Mutating a minibinder against a DUF371 domain-containing protein

The target was the DUF371 domain-containing protein from a Theionarchaea archaeon.

Target sequence: MLLTAYGHQNIRGTHSTTIEVTTEDYLTKRGNCIIGVRASHSLSDLRETLFLLKGSHIKVTFSIKGEKGNEEKDEVMGFVHPSLEFTDTRAIIIRKSSFLCPRTLLVQSTKGAVDLNRQLIEKMKNPHQKMVIEINAF

Starting minibinder sequence: MRFRSLRDIRAFIRRRARRYGVKPRRRLVIQIFRLLYRAQLRREGLPVGPRLAAGEREFRRILQ

All structures and mutational effects described here came from computation, and none was measured in the laboratory.

The first mutant carried A39->I in the binder's second helix, and it ranked far lower than the starting sequence. A39 had rested against target A137, and with isoleucine no reliable complex was predicted. The helix probably lay too close to the target there to admit a branched side chain.

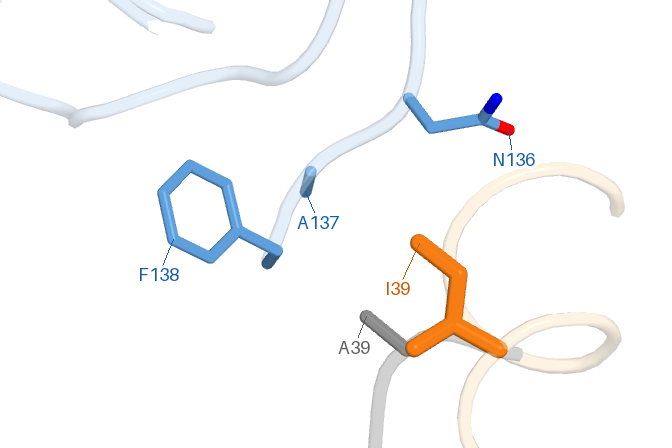
A39->I beside target N136, A137 and F138, with the old side chain in gray, the new one in orange and the target's residues in blue. These views use one predicted model apiece and draw its polar contacts as dashes; only those that persist from model to model count as bonds in the text.

A39->K/R42->M also scored far below the starting sequence. Besides the contact of A39 with target A137, binder R42 had grazed target N136. The mutant could not be placed with confidence, which fitted crowding at position 39, although either mutation could have been responsible.

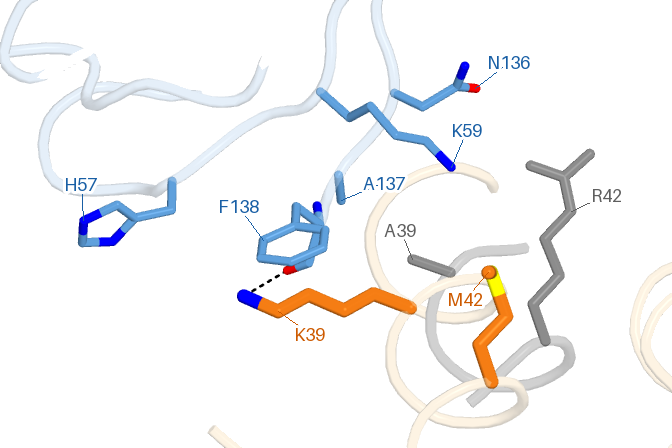
A39->K/R42->M with target H57, K59, N136, A137 and F138.

I32->F, in the second helix, was predicted to strengthen binding, and this mutant became the parent sequence. Like isoleucine, phenylalanine lay against target T49, L52 and L53, and its larger ring presumably filled this mostly hydrophobic patch better. Elsewhere, binder R16 gained a hydrogen bond to the backbone of target L52, binder L35 reached target A137, and binder R42 formed a salt bridge with target E134. Binder P24 left target L52, and binder R43 lost its hydrogen bond to the backbone of target F138.

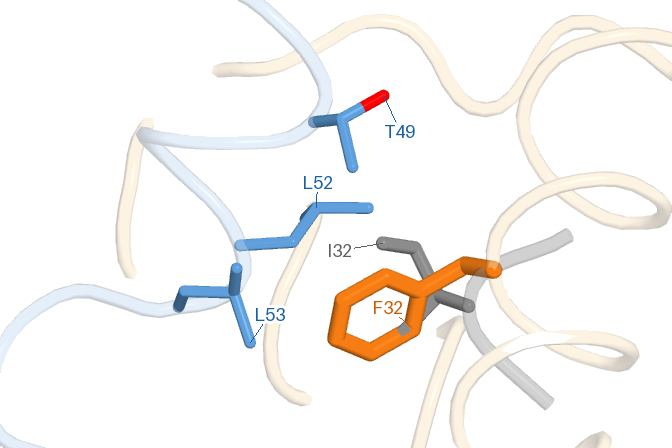
I32->F with target T49, L52 and L53.

Next came F32->I/A39->N, which ranked far lower than the new parent sequence. The restored isoleucine touched target T49 and L52 but missed L53, while N39 still met target A137. Binder P24 returned to target L52, but binder V22 lost target E48, and binder R42 lost a hydrogen bond to target N136. Removing the ring and pressing a polar amide against a methyl group may both have hurt.

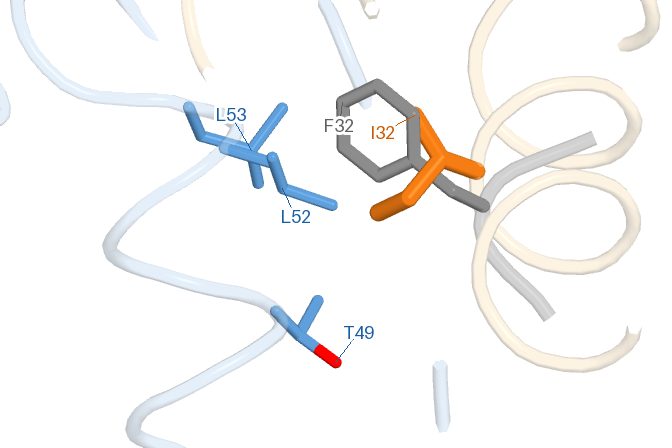
F32->I with target T49, L52 and L53.

R16->K/F32->A was predicted to weaken binding greatly. In the first helix, R16 had hydrogen-bonded to the backbone of target L52 and K54; lysine stayed against L52 but kept only the bond to K54. A32 scarcely reached target L52, and the links from binder L35 to target A137 and from binder R42 to target E134 disappeared. The vacated hydrophobic patch was a likely cause, though lysine may have contributed.

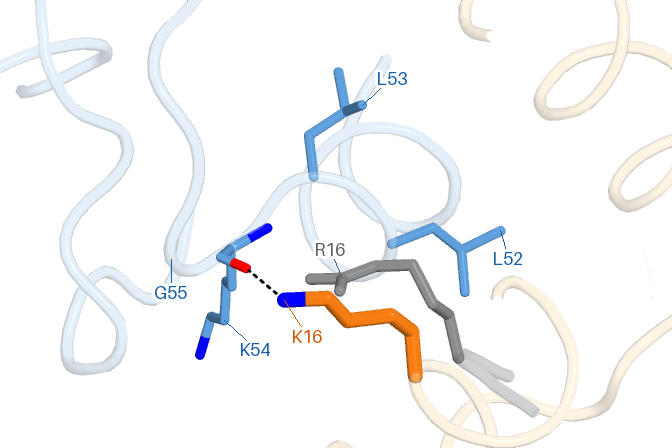
R16->K with target L52, L53, K54 and G55.

With F12->Y/E44->A, the binder scored above the parent sequence, and both mutations were carried forward. Neither position 12 in the first helix nor position 44 in the second touched the target consistently, before or after. The contacts therefore did not explain the gain.

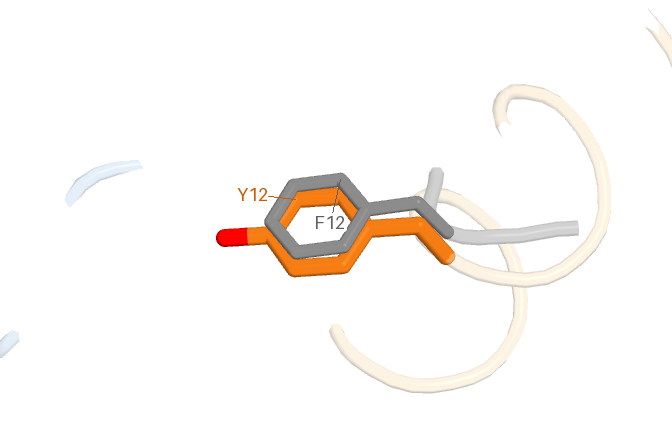
F12->Y, with no target residue near enough to be drawn.

The R16->L/L35->E mutant ranked far lower and gave no dependable binding geometry. Leucine's side chain could not replace the hydrogen bonds from R16 to the backbone of target L52 and K54. Glutamate put a charge where L35, in the second helix, had covered the nonpolar target residues L53 and A137. Either change might have been enough.

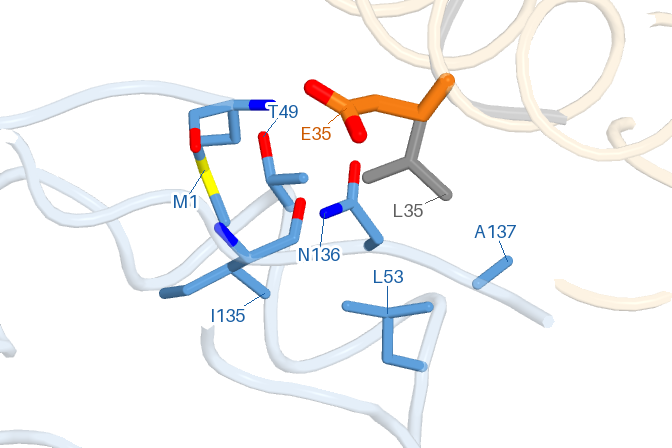
L35->E, overlaid on the earlier design's pose, with target residues including M1, L53, I135 and A137.

L35->I/R43->Y likewise scored far below the parent sequence. L35 had sat against target L53 and A137, whereas R43 had only brushed target F138, and the mutant's placement was uncertain. Isoleucine branches nearer the backbone than leucine and may have fitted poorly, but its effect could not be separated from that of tyrosine.

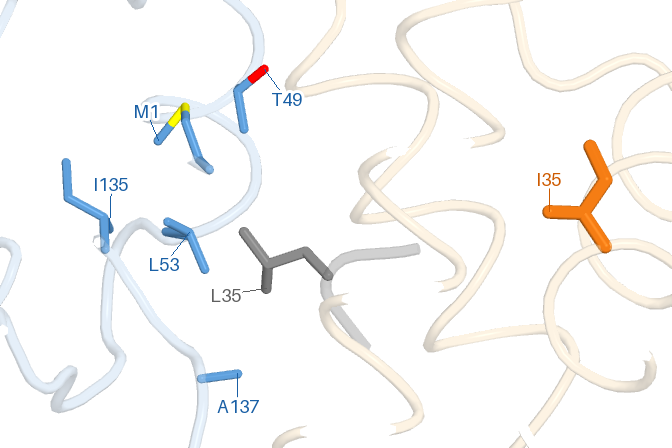
L35->I, superimposed on the earlier design's pose, with target M1, T49, L53, I135 and A137.

R16->Q/Q31->E ranked higher and became the parent sequence. Glutamine at position 16 preserved the hydrogen bonds to the backbone of target L52 and K54 and the packing against L52, suggesting that a suitable donor mattered there more than a positive charge. In the second helix, Q31 had lightly touched target T49, while E31 made no lasting contact. Binder R43 now settled against target F138. Neither mutation could be credited alone.

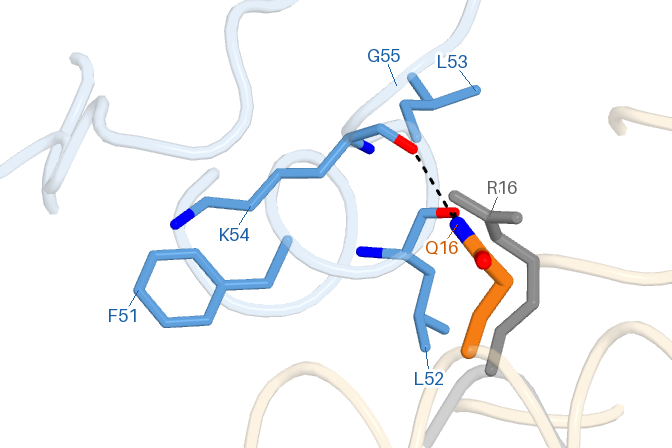
R16->Q with target F51, L52, L53, K54 and G55.

V22->I, in the loop between the first two helices, was predicted to weaken binding sharply. Valine had contacted both F51 and L52 of the target, and isoleucine retained only F51. One extra methylene group was apparently too much for a closely fitted loop.

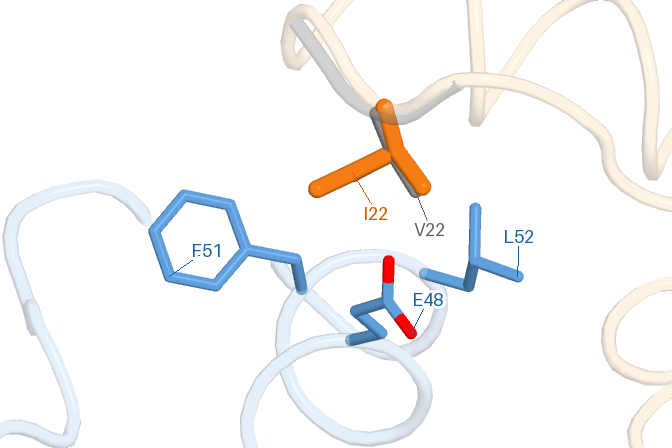
V22->I with target E48, F51 and L52.

R25->F/L28->Q scored far below the parent sequence. Binder R25, in the same loop, had formed a salt bridge with target E48, and binder L28, in the second helix, had leaned on target E48 and L52. No convincing complex emerged, plausibly because the mutant gave up both a charge pair and a hydrophobic contact.

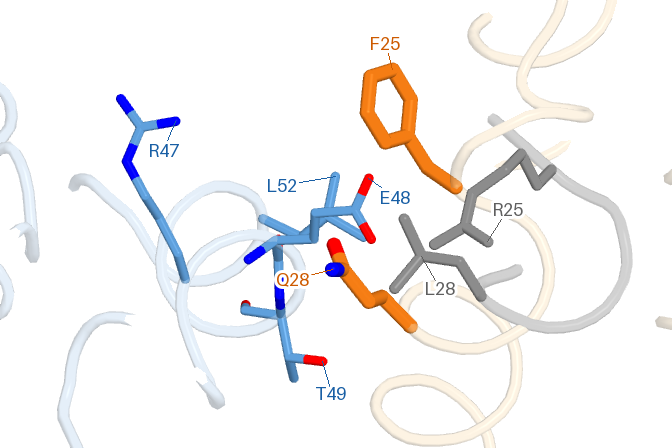
R25->F/L28->Q, laid onto the earlier design's pose, with target R47, E48, T49 and L52.

On its own, F32->A ranked lower than the parent sequence. The ring's contacts with target T49, L52 and L53 shrank to a faint touch on L52. Binder E31 now met and hydrogen-bonded to target T49, binder L35 exchanged target A137 for target M1, and binder R43 lost its packing against target F138. The new contacts evidently did not make up for the missing ring.

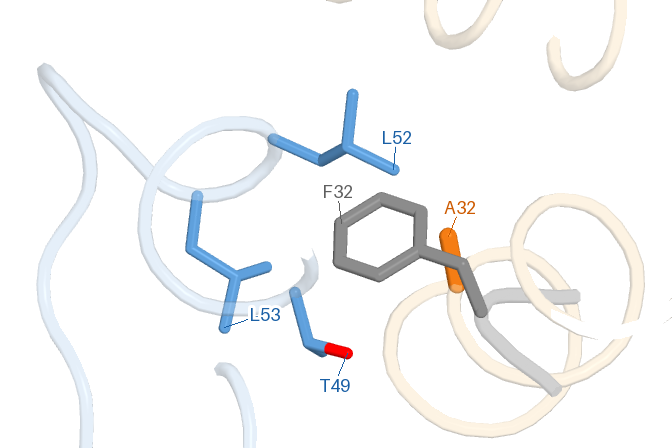
F32->A with target T49, L52 and L53.

For I13->K/F32->V, the prediction was much weaker binding. Binder I13, in the first helix, had only skimmed target L52, while F32 had spanned target T49, L52 and L53. The mutant had no trustworthy bound arrangement. Valine was probably too small for the patch, and lysine may have brought an unwelcome charge to its edge.

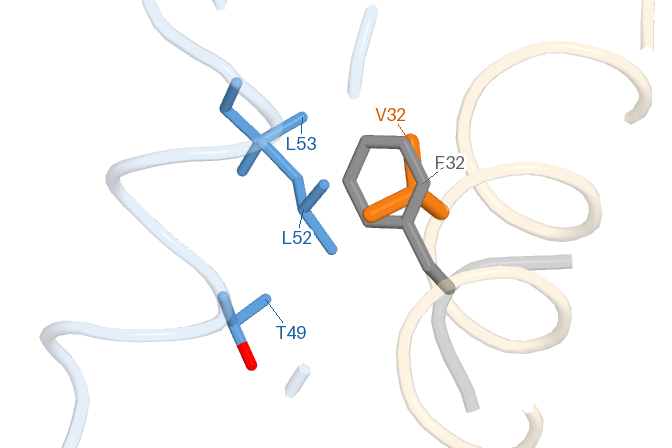
F32->V with target T49, L52 and L53.

I13->A/F32->Y ranked far lower as well. A13 grazed target L52 just as isoleucine had. Y32 kept target L52 and L53 and added a hydrogen bond to the L52 backbone, but lost T49. Binder V22, L35 and R43 also lost their packing against target L52, A137 and F138, respectively. The hydroxyl may have shifted the interface, or alanine may have loosened the binder's own fold.

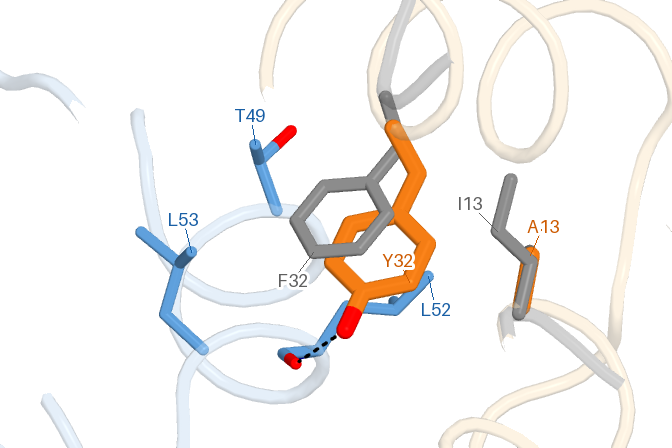
I13->A/F32->Y with target T49, L52 and L53.

The A17->D/A39->T mutant scored far below the parent sequence and could not be positioned reliably. Binder A17, in the first helix, had been just within reach of target L52, so aspartate would have placed a charge beside a hydrophobic residue. Threonine added bulk where A39 had met target A137, consistent with the earlier losses at that position, though its share was unknown.

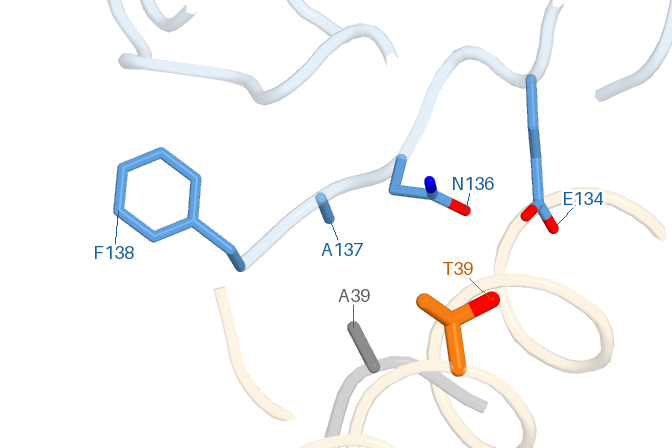
A39->T, overlaid on the earlier design's pose, with target E134, N136, A137 and F138.

R25->F alone was predicted to weaken binding severely. Phenylalanine could not form the salt bridge with target E48, and no well-defined complex remained even with binder L28 intact. This pointed to the charge pair as an important anchor for the loop.

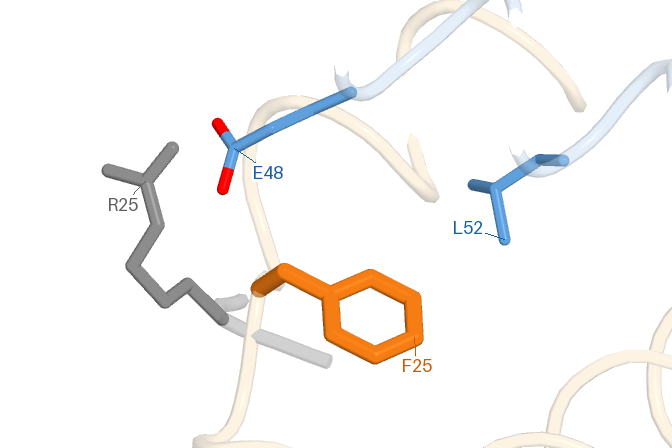
R25->F, superimposed on the earlier design's pose, with target E48 and L52.

Q16->H/Y20->Q, both in the first helix, ranked far lower than the parent sequence. Histidine kept the packing and backbone hydrogen bond at target L52 but lost the bond to target K54. Y20 had lain against target K54 and P82, whereas Q20 met target L52 instead. Binder E31 gained packing and a hydrogen bond at target T49 as binder F32 lost that residue, and binder R43 stopped resting on target F138. Both mutations plausibly loosened the hold around target K54.

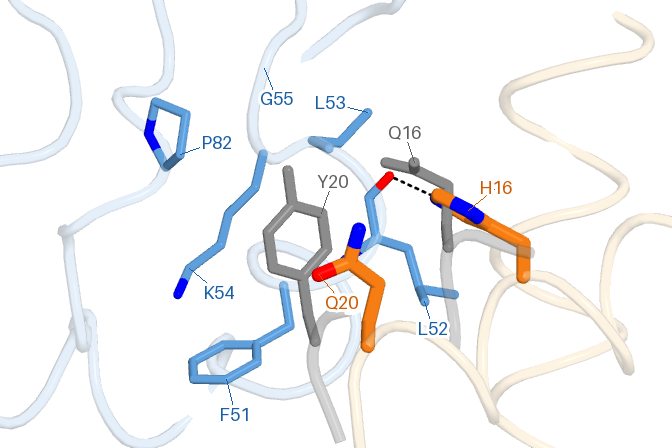
Q16->H/Y20->Q with target F51, L52, L53, K54, G55 and P82.

The best design overall was therefore F12->Y/R16->Q/Q31->E/I32->F/E44->A, which ranked far higher than the starting sequence and had a confidently predicted interface.

Final minibinder sequence: MRFRSLRDIRAYIRRQARRYGVKPRRRLVIEFFRLLYRAQLRRAGLPVGPRLAAGEREFRRILQ

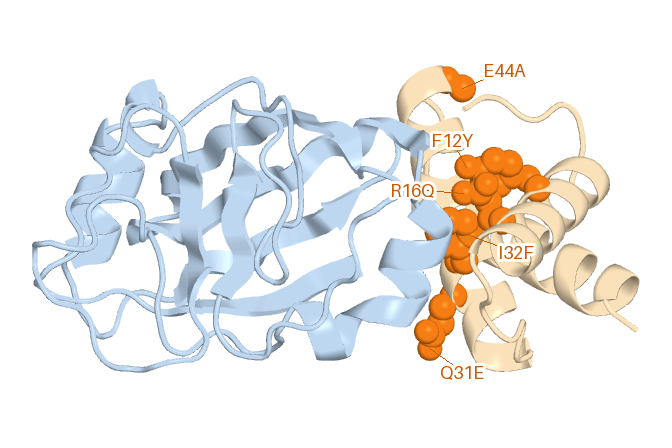
The whole final complex, with the target in pale blue, the binder in pale orange and the side chains that differ from the start as orange spheres.

Taken together, the predictions favored a binder that surrounded target L52 with closely fitted hydrophobic side chains. Phenylalanine was the best residue tried at binder position 32, covering target T49, L52 and L53. Around it, binder V22 met target F51 and L52, binder L28 met target E48 and L52, and binder L35 bridged target L53 and A137. Target A137 also touched binder M1 and was best faced by a small alanine at position 39.

Beyond that center, the predictions favored a donor such as glutamine at binder position 16 that reached the backbone of both target L52 and K54, and arginine at position 25 to pair with target E48. The best design also kept Y20 against target K54 and P82, R42 bonded to target E134 and N136, and R43 on target F138, although none of these was mutated alone. The clearest things to avoid were isoleucine at binder position 22 or 39, removal of the ring at 32, and replacement of the arginine at 25 with phenylalanine. New charges at binder positions 13, 17 and 35 also looked unfavorable, but that evidence came only from double mutants.